# Remodelling a nanobody interface against a DUF2442 domain-containing protein

The target is a DUF2442 domain-containing protein from an unclassified *Flavobacterium*.

Target sequence: MLLKVNKILGISAFAVLCEMNNGAKRKIEILPLLTNHKHLKGIEKLKIKSVFNQVSIGLMGELYWKNIIISKSAEILDYDISPEFIYYNGVPID

Starting nanobody, numbered sequentially along the chain: QVQLVESGGRLVQTGGSLRLSCAASGDTDGILVNGWFRQAPGKEREFVAAIDVDDGDTYYADSVAGRFTISRDNAKNTVALQMNSLKPEDTAIYYCAAIVDLGNEGLKQYWGQGTQVTVSS

Modelled complex:
């Protein structure tokens, strides 16, 4: 079965609480990811609460934030997190 | 809102040089990146060059690297593209672009009207 985020259960500080399509529930902390991705221009915008709260579920079941990243070829891109990353790296809350 | 106006496009011979300029006006404080793109007849618009407003880093498409130089005058909110060693395949409409931080609305890209560059053989 292909993992997908089924539902965003809530947002707490800078974490997203997710229900996965296999029934698992995960809390994924986003701030540590910013440290690992500081090479991505624009990533710091996720520290703005009103921007962070706009998280959505994409067509492939990923979490994403629209219009966050600027590529080196001057393209505006979304920042997304795969369902697999959420499942294996998030903290279980079930 | 940001308005961008290009100038400097003209006919030049192969091997020649040309300098394009772009003036930004309006709400320019949020500009994070300036860029140049180009579109030849029958082709999609393609990236040419970009400059990061904060640190001054520059980026170029492989097809122009070493021949074109992007620069920015922060005080005047102008962006320039110095084009050297021009080839017929550089013939295109050149567009100035800006990526602007709109806060809660995220990022938005603005475009100029374009300036025609024609390189004759």
């Amino acid at each position: 079965m292909l993992l997908k985020v089924n539902k965003i259960l809530g947002i707490s500080a800078f974490a997203v609480l997710c229900e996965m399509n296999n029934g698992a529930k995960r809390k994924i902390e986003i701030l540590p990811l910013l440290t690992n991705h500081k090479h991505l221009k624009g990533i710091e915008k996720l520290k703005i609460k009103s921007v962070f709260n706009q998280v959505s579920i994409g067509l492939m079941g990923e979490l994403y934030w629209k219009n966050i990243i600027i590529s080196k070829s001057a393209e505006i891109l979304d920042y997304d997190i795969s369902p697999e990353f959420i499942y294996y790296n998030g903290v279980p809350i079930d | 809102q940001v308005q961008l106006v290009e100038s400097g496009g003209r006919l030049v011979q192969t091997g020649g040089s040309l300098r394009l300029s772009c003036a930004a006006s309006g709400d320019t404080d949020g500009i994070l990146v300036n860029g140049w793109f180009r579109q030849a007849p029958g082709k999609e618009r393609e990236f040419v060059a970009a400059i990061d407003v904060d640190d001054g880093d520059t980026y170029y498409a492989d097809s122009v690297a070493g021949r074109f130089t992007i620069s920015r005058d922060n005080a005047k909110n102008t962006v320039a593209l110095q084009m050297n060693s021009l080839k017929p395949e550089d013939t295109a409409i050149y567009y100035c672009a800006a990526i602007v931080d709109l806060g809660n609305e995220g990022l938005k890209q603005y475009w100029g009207q374009g300036t025609q560059v024609t390189v004759s053989s």

All structures below, and every gain, loss or lack of change in binding, are computed estimates, not measurements.

## The middle of CDR3

The first mutant carries p.Gly103Leu, with the starting nanobody as the baseline. Gly103 sits in the binder's CDR3 and only grazes the target's Lys45. Summary for p.Gly103Leu: a predicted improvement, so the swap is carried forward. In the model, the backbone of Leu103 hydrogen-bonds to the target's Lys45, as does the backbone of the binder's Glu105, and Leu107 forms a backbone-to-backbone hydrogen bond with the target's Asn67. Because the new bonds come from the backbone, the leucine probably helps by settling the loop, which glycine leaves more flexible.

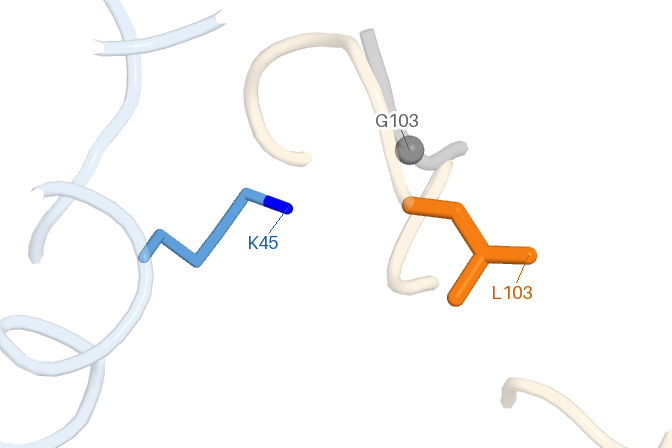
Close-up of p.Gly103Leu, with the old side chain in gray, the new one in orange and the target's Lys45 in blue. Dashes in these pictures mark polar contacts in a single prediction; the text goes by what most predictions agree on, which may be fewer bonds.

## The acidic pair and the edge of CDR2

The next mutant, p.Asp52Gly/p.Asp54Asn, changes two CDR2 residues of the binder. Asp52 lies against the target's Lys41 and forms a salt bridge with it, while Asp54 makes only slight contact with the same lysine. The p.Asp52Gly/p.Asp54Asn variant is predicted to lose a great deal of affinity for the target, and the baseline stands. The model gives no dependable placement for the variant, so no new contacts can be read. The likely reason is charge: both negative side chains facing a positive lysine are gone, though the pair does not show which matters more.

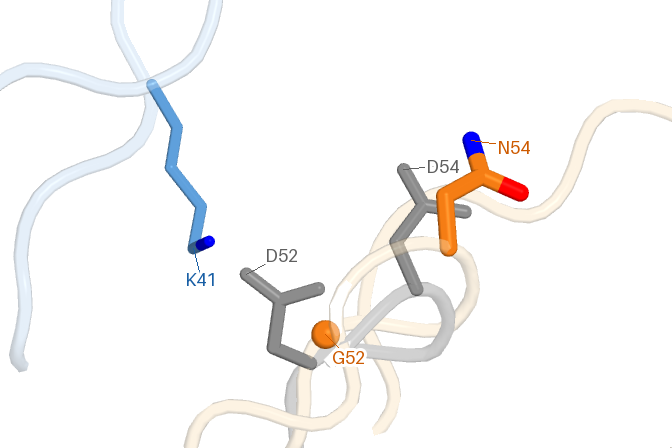
Close-up of p.Asp52Gly/p.Asp54Asn beside the target's Lys41.

The mutant p.Tyr59Trp/p.Asn104Gln pairs a CDR2 swap with one in CDR3. The binder's Tyr59 rests on the target's Lys72, and Asn104 hydrogen-bonds to the target's Ser50 through both its backbone and its side chain. The outcome of p.Tyr59Trp/p.Asn104Gln for engagement of the target is a predicted loss, and the baseline is kept. Trp59 now covers the target's Lys41 and Lys72, and its side chain hydrogen-bonds to the backbone of Lys72. Gln104 gives up Ser50 for a backbone hydrogen bond to the target's Gln54. The binder's Phe47 gains Ala74, but Leu32 leaves Ile70, and Val33 and Asp52 no longer pack against Lys41. These losses may outweigh what the tryptophan gains, but the two swaps cannot be separated.

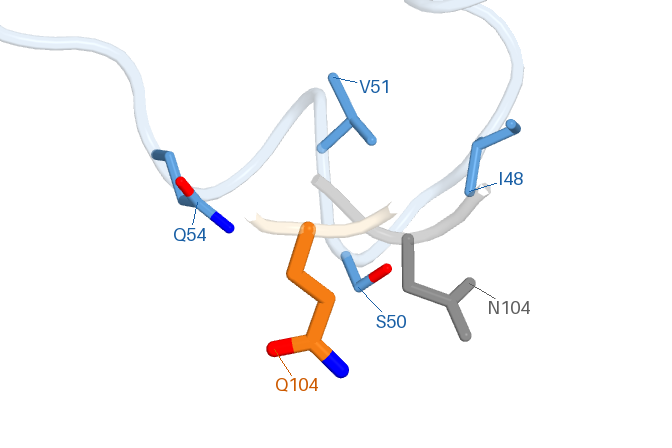
Close-up of p.Asn104Gln with the target's Ile48, Ser50, Val51 and Gln54.

## CDR3 from Asp101 to Lys108

The mutant p.Asp101Tyr/p.Lys108Met alters both ends of this stretch. The binder's Asp101 forms a salt bridge with the target's Lys45, and Lys108 brushes the target's Ile76. p.Asp101Tyr/p.Lys108Met, compared with the baseline, is predicted to reduce affinity for the target severely, and it is set aside. No reliable pose emerges, so the contacts do not explain the result, and either swap could be responsible.

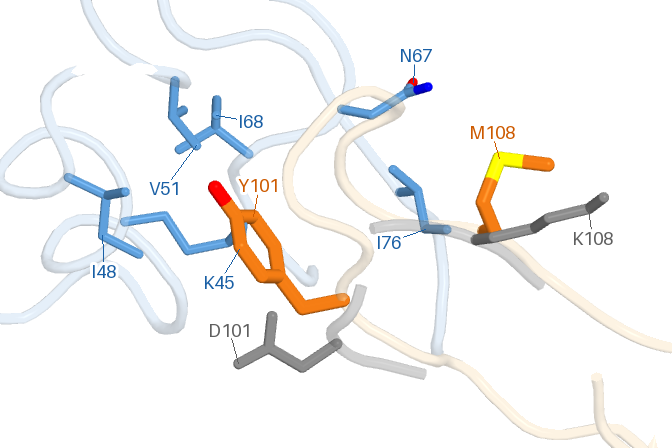
Close-up of p.Asp101Tyr/p.Lys108Met, laid onto the earlier design's pose, with the target's Lys45, Val51, Ile68 and Ile76 among the residues drawn.

Position 101 changes again in p.Asp101Phe/p.Leu107Phe. Asp101 still holds its salt bridge to the target's Lys45. The binder's Leu107 covers the target's Lys45, Asn67, Ile68, Ile70 and Ile76 and keeps its backbone-to-backbone bond with Asn67. It is p.Asp101Phe/p.Leu107Phe that is being evaluated, and the resulting binder is predicted to be tighter than the baseline, which it replaces. Phe101 lies over the target's Lys45, Val51 and Ile68. Phe107 adds Gly42 and Ile69 to the surface it covers, gives up side-chain packing with Asn67 and retains the backbone bond there. The binder's Leu103 now rests on the target's Ile48 and shifts its backbone bond from Lys45 to Gln54, while the backbone of Glu105 bonds to Asn67. Leu32's contact with Ile70 and Asn104's side-chain bond to Ser50 disappear. Broad aromatic cover over a greasy surface probably more than repays the lost salt bridge, though the two phenylalanines are not tested apart.

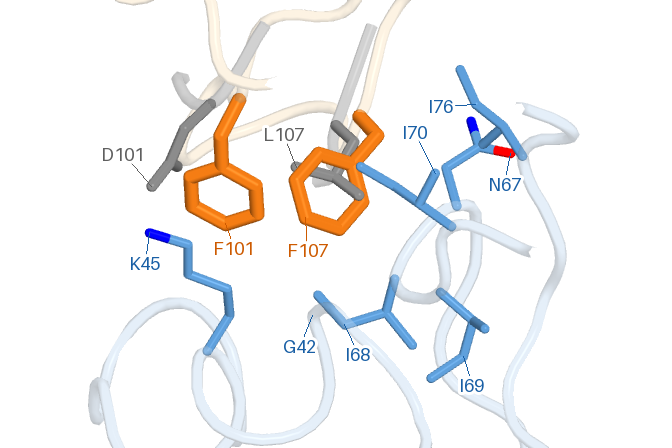
Close-up of p.Asp101Phe/p.Leu107Phe with the target's Lys45, Asn67, Ile68, Ile70 and Ile76 among the residues drawn.

The mutant p.Gly106Met places a long side chain where the binder's Gly106 merely skims the target's Lys66 and Asn67. Summary for p.Gly106Met: a predicted setback, and the baseline is unchanged. Met106 does settle against the target's Asn67. Elsewhere the binder gains contact between Leu32 and Ile70, a salt bridge from Asp54 to Lys41 and a backbone bond from Glu105 to Lys45. However, Val33 loses Ile70, and Phe101 loses both Val51 and Ile68. The added bulk may disturb the loop enough to cost Phe101 its greasy contacts.

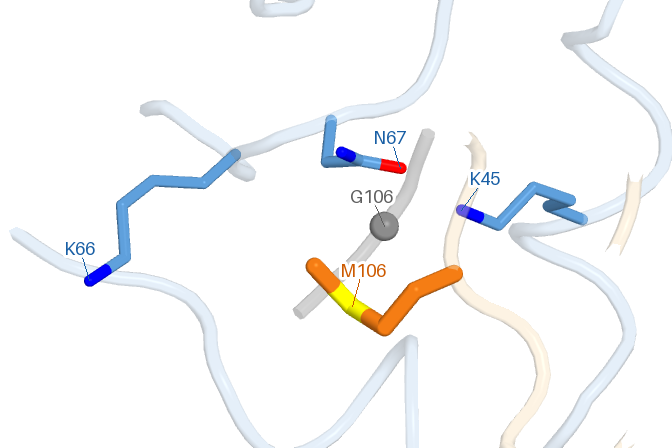
Close-up of p.Gly106Met with the target's Lys45, Lys66 and Asn67.

The mutant p.Leu103Ser tests position 103 alone. The binder's Leu103 lies against the target's Ile48, and its backbone bonds to the target's Gln54. The p.Leu103Ser variant is predicted to lose affinity for the target, so leucine stays in the baseline. Ser103 keeps the backbone bond to Gln54 but no longer covers Ile48. A small polar side chain is probably a poor substitute for leucine beside isoleucine.

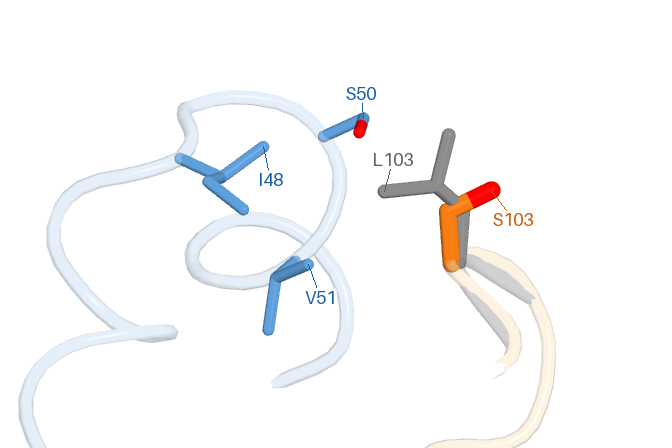
Close-up of p.Leu103Ser with the target's Ile48, Ser50 and Val51.

The mutant p.Phe101Glu returns a negative charge to position 101, where the binder's Phe101 covers the target's Lys45, Val51 and Ile68. The outcome of p.Phe101Glu for engagement of the target is a large predicted loss, and the baseline holds. Glu101 does form a salt bridge with Lys45. The backbone of the binder's Leu102 also bonds to Lys45, and Asn104 packs against and hydrogen-bonds to the target's Ser50. In exchange, Leu103 loses Ile48 and Gln54, and Val33 loses Ile70. The salt bridge apparently does not make up for the hydrophobic cover that phenylalanine gives Val51 and Ile68.

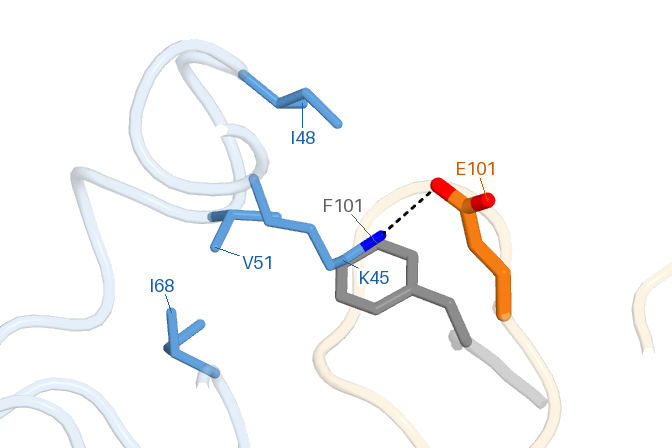
Close-up of p.Phe101Glu with the target's Lys45, Ile48, Val51 and Ile68.

## Where CDR2 meets the base of CDR3

The mutant p.Ala50Gly/p.Ile99Val trims two side chains. The binder's Ala50, in CDR2, just reaches the target's Ala74, while Ile99, in CDR3, packs against the target's Ile70, Ala74 and Ile76. p.Ala50Gly/p.Ile99Val, compared with the baseline, is predicted to reduce affinity for the target, and it is not carried forward. Val99 retains only Ile70, and Gly50 has no steady contact. Less hydrophobic surface is the likely cause, with the shares of the two swaps unresolved.

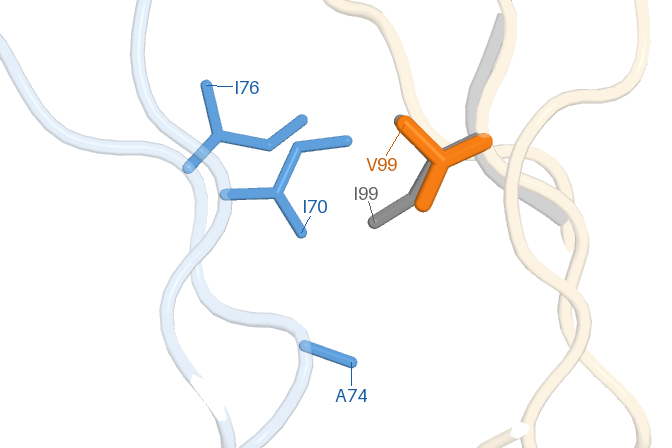
Close-up of p.Ile99Val with the target's Ile70, Ala74 and Ile76.

## CDR1 and the far side of CDR3

The mutant p.Val33Gly/p.Phe107Leu joins a CDR1 swap to one in CDR3. The binder's Val33 touches the target's Lys41 and Ile70. Phe107 covers the target's Gly42, Lys45, Ile68, Ile69, Ile70 and Ile76 and shares a backbone bond with Asn67. It is p.Val33Gly/p.Phe107Leu that is being evaluated, and the resulting binder is predicted to be far looser than the baseline, which remains in place. The variant's pose cannot be trusted, but both swaps remove hydrophobic bulk, which may be the reason.

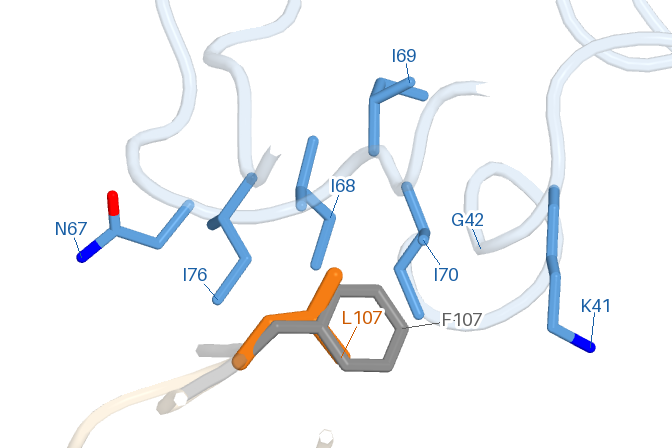
Close-up of p.Phe107Leu, laid onto the earlier design's pose, with the target's Gly42, Asn67, Ile68, Ile70 and Ile76 among the residues drawn.

The mutant p.Lys108Asp reverses the charge of a binder residue that has only marginal contact with the target's Ile76. Summary for p.Lys108Asp: a predicted setback, leaving the baseline as it was. Asp108 grazes the same isoleucine, so the contacts do not explain the loss.

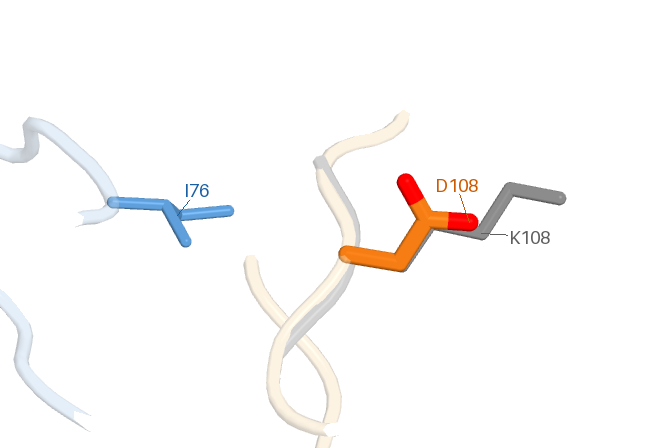
Close-up of p.Lys108Asp beside the target's Ile76.

The mutant p.Leu103Arg/p.Phe107Leu changes two CDR3 positions already described: the binder's Leu103, against the target's Ile48 with a backbone bond to Gln54, and Phe107, spread over the isoleucine-rich surface. The p.Leu103Arg/p.Phe107Leu variant is predicted to lose much of its affinity for the target, and neither swap is retained. Arg103 has only loose contact with the target's Ile48, Ser50, Val51 and Gln54. Leu107 keeps the backbone bond to Asn67 and the four isoleucines, but loses Gly42 and Lys45. Phe101 exchanges Ile68 for Ile48, and Glu105 loses its bond to Asn67. Leu32 regains Ile70 and Asp54 regains its salt bridge to Lys41, evidently without compensating. A charged side chain in place of leucine beside Ile48 is one plausible cause, and the smaller residue at 107 is another.

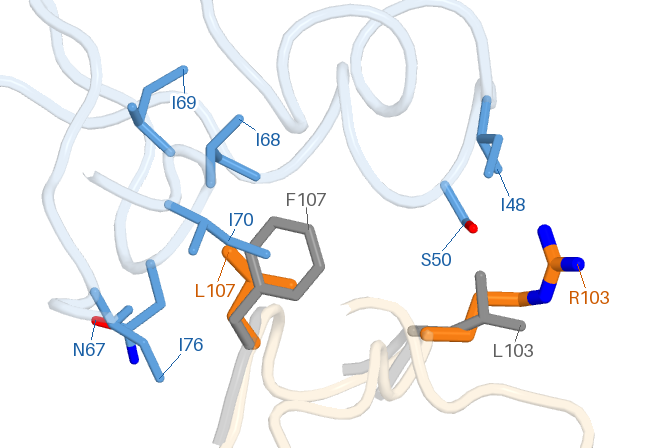
Close-up of p.Leu103Arg/p.Phe107Leu with the target's Ile48, Ser50, Asn67, Ile68 and Ile70 among the residues drawn.

The mutant p.Leu32Asp/p.Glu105Gln affects CDR1 and CDR3. The binder's Leu32 has slight contact with the target's Lys41, and the backbone of Glu105 bonds to the target's Asn67. The outcome of p.Leu32Asp/p.Glu105Gln for engagement of the target is a large predicted loss, and the baseline persists. With no trustworthy pose, the contacts offer no explanation and the two swaps cannot be told apart.

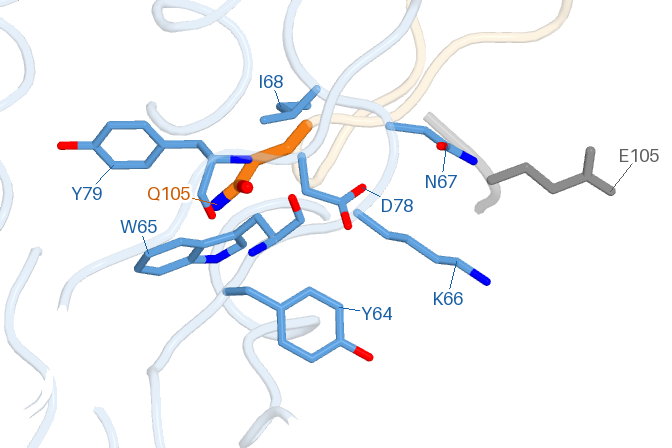
Close-up of p.Glu105Gln, laid onto the earlier design's pose, with the target's Lys66, Asn67 and Ile68 among the residues drawn.

The mutant p.Glu105Ser/p.Lys108Tyr revisits two CDR3 positions. Glu105 still offers its backbone bond to the target's Asn67, and Lys108 its faint contact with Ile76. p.Glu105Ser/p.Lys108Tyr, compared with the baseline, is predicted to reduce affinity for the target sharply, and it is dropped. Again no dependable pose results. Since the bond at 105 comes from the backbone, losing the glutamate side chain does not in itself account for the drop.

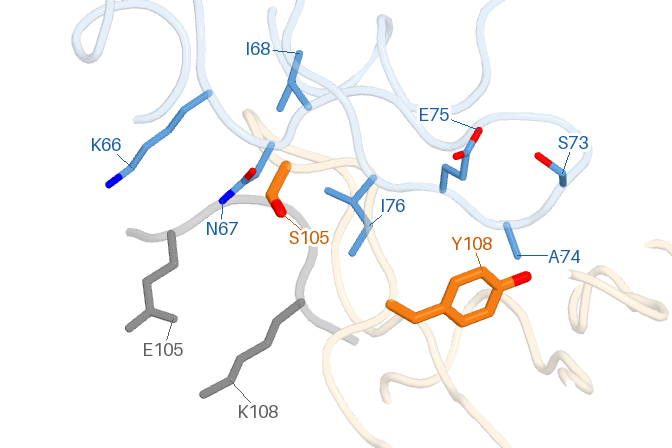
Close-up of p.Glu105Ser/p.Lys108Tyr, laid onto the earlier design's pose, with the target's Asn67, Ala74 and Ile76 among the residues drawn.

The mutant p.Phe107Ile/p.Gln109Met replaces the broad Phe107 and also the binder's Gln109, whose side chain hydrogen-bonds to the backbone of the target's Ala74. It is p.Phe107Ile/p.Gln109Met that is being evaluated, and the resulting binder is predicted to be much looser than the baseline, which is retained. Ile107 keeps Ile68, Ile70 and Ile76 but loses Gly42, Lys45, Ile69 and the bond to Asn67. Met109 only skims Ala74 and Ile76. Phe101 also leaves Ile68, and Leu103 loses Ile48 and Gln54, despite new contacts from Leu32 to Lys45 and Ile70 and a salt bridge from Asp54 to Lys41. The smaller side chain at 107 and the lost polar bond at 109 may both contribute.

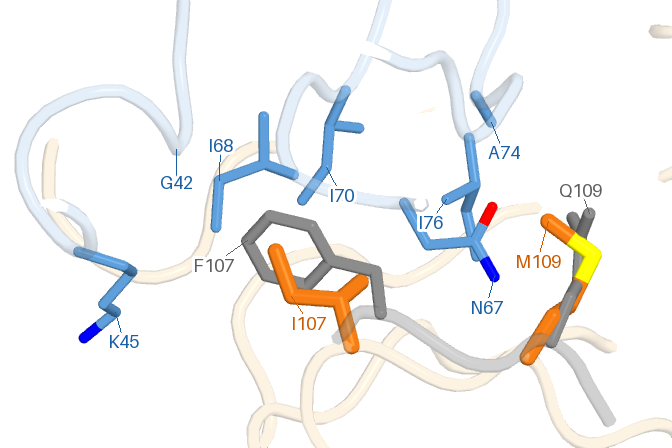
Close-up of p.Phe107Ile/p.Gln109Met with the target's Lys45, Asn67, Ile70, Ala74 and Ile76 among the residues drawn.

## The CDR1 tip and the CDR2 edge

The mutant p.Leu32Ala/p.Tyr59Phe shortens the binder's Leu32, which lightly meets the target's Lys41, and removes the hydroxyl of Tyr59, which lies on the target's Lys72. Summary for p.Leu32Ala/p.Tyr59Phe: a predicted improvement, and both swaps enter the baseline. Phe59 still covers Lys72, and Ala32 has light contact with Lys41 and Ile70. Asp54 gains a salt bridge to Lys41, while Val33 loses Lys41 and Phe107 loses Ile69. The extra salt bridge may help, but the contacts do not clearly explain the gain or assign it to either swap.

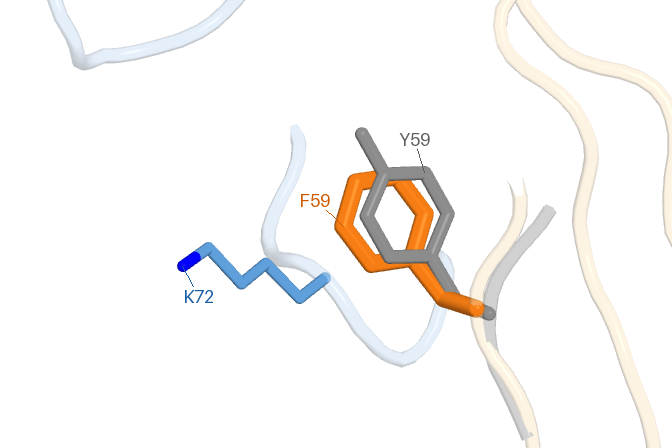
Close-up of p.Tyr59Phe beside the target's Lys72.

## The aromatic positions of CDR3

The mutant p.Phe101Thr replaces the binder's Phe101, which covers the target's Lys45, Val51 and Ile68. The p.Phe101Thr variant is predicted to lose a large share of its affinity for the target, and phenylalanine stays. No confident placement is available, but threonine is smaller and more polar, so it probably cannot provide the same cover.

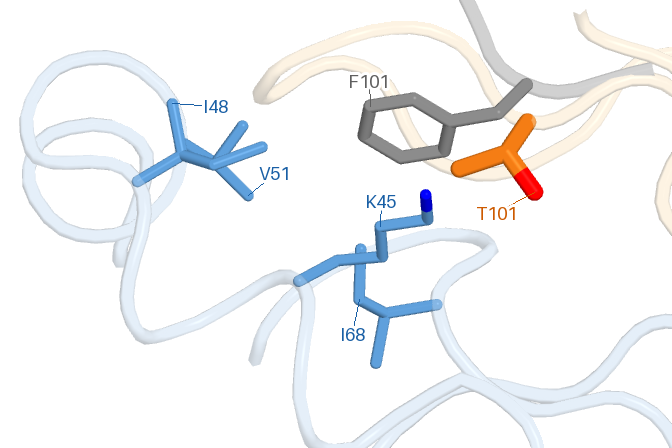
Close-up of p.Phe101Thr, laid onto the earlier design's pose, with the target's Lys45, Ile48, Val51 and Ile68.

The mutant p.Phe107Glu/p.Lys108Leu changes neighbouring binder residues. Phe107 covers the target's Gly42, Lys45, Ile68, Ile70 and Ile76 and keeps its backbone bond to Asn67, while Lys108 brushes Ile76. The outcome of p.Phe107Glu/p.Lys108Leu for engagement of the target is a large predicted loss, and the baseline is untouched. The pose is unreliable. A negative charge set among isoleucines is a likely cause, though the swap at 108 may add to it.

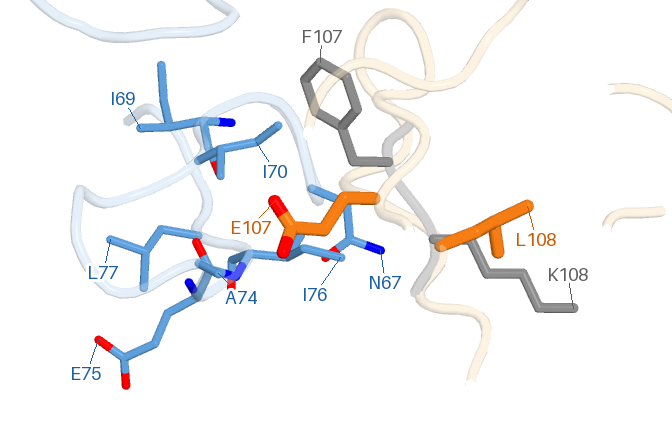
Close-up of p.Phe107Glu/p.Lys108Leu, laid onto the earlier design's pose, with the target's Asn67, Ile70, Ala74 and Ile76 among the residues drawn.

The best design overall is therefore the mutant with p.Leu32Ala/p.Tyr59Phe added to p.Gly103Leu and p.Asp101Phe/p.Leu107Phe. It is predicted to bind far better than the starting nanobody.

Best design: QVQLVESGGRLVQTGGSLRLSCAASGDTDGIAVNGWFRQAPGKEREFVAAIDVDDGDTFYADSVAGRFTISRDNAKNTVALQMNSLKPEDTAIYYCAAIVFLLNEGFKQYWGQGTQVTVSS

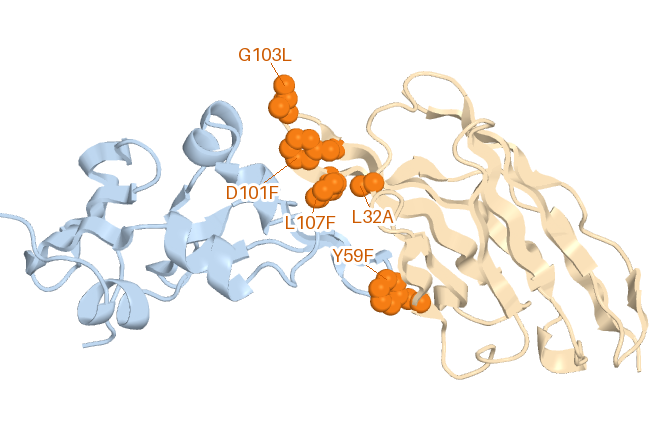
The whole complex, with the target in pale blue, the binder in pale orange and the side chains that differ from the start as orange spheres.

## What this target asks of a binder

The predictions favor a greasy CDR3 laid over the target's isoleucine-rich surface. Position 101 favors phenylalanine over Lys45, Val51 and Ile68: glutamate and threonine each fail there alone, while tyrosine was tried only beside another swap. Position 107 also favors phenylalanine. Leucine, isoleucine and glutamate all fare much worse, though always with a partner swap. Position 103 favors leucine beside Ile48; serine alone is worse, and arginine fares badly in a pair. Ile99 also seems worth keeping at full size.

Around this core, Asp52 and Asp54 suit the positive Lys41, although they were removed only together. An aromatic residue at 59 suits Lys72; phenylalanine appears in a favored pair and tryptophan in an unfavored one, so the best choice is unsettled. Alanine is acceptable at 32 alongside Phe59.

The predictions advise against bulk at Gly106 and against aspartate at Lys108, where other replacements also fare badly in pairs. Changes at Val33, Asn104, Glu105 and Gln109 occur only in losing pairs, so keeping these residues is the cautious choice, not a proven need. Above all, a charge that gains a salt bridge should not come at the expense of the hydrophobic cover, as glutamate at 101 shows.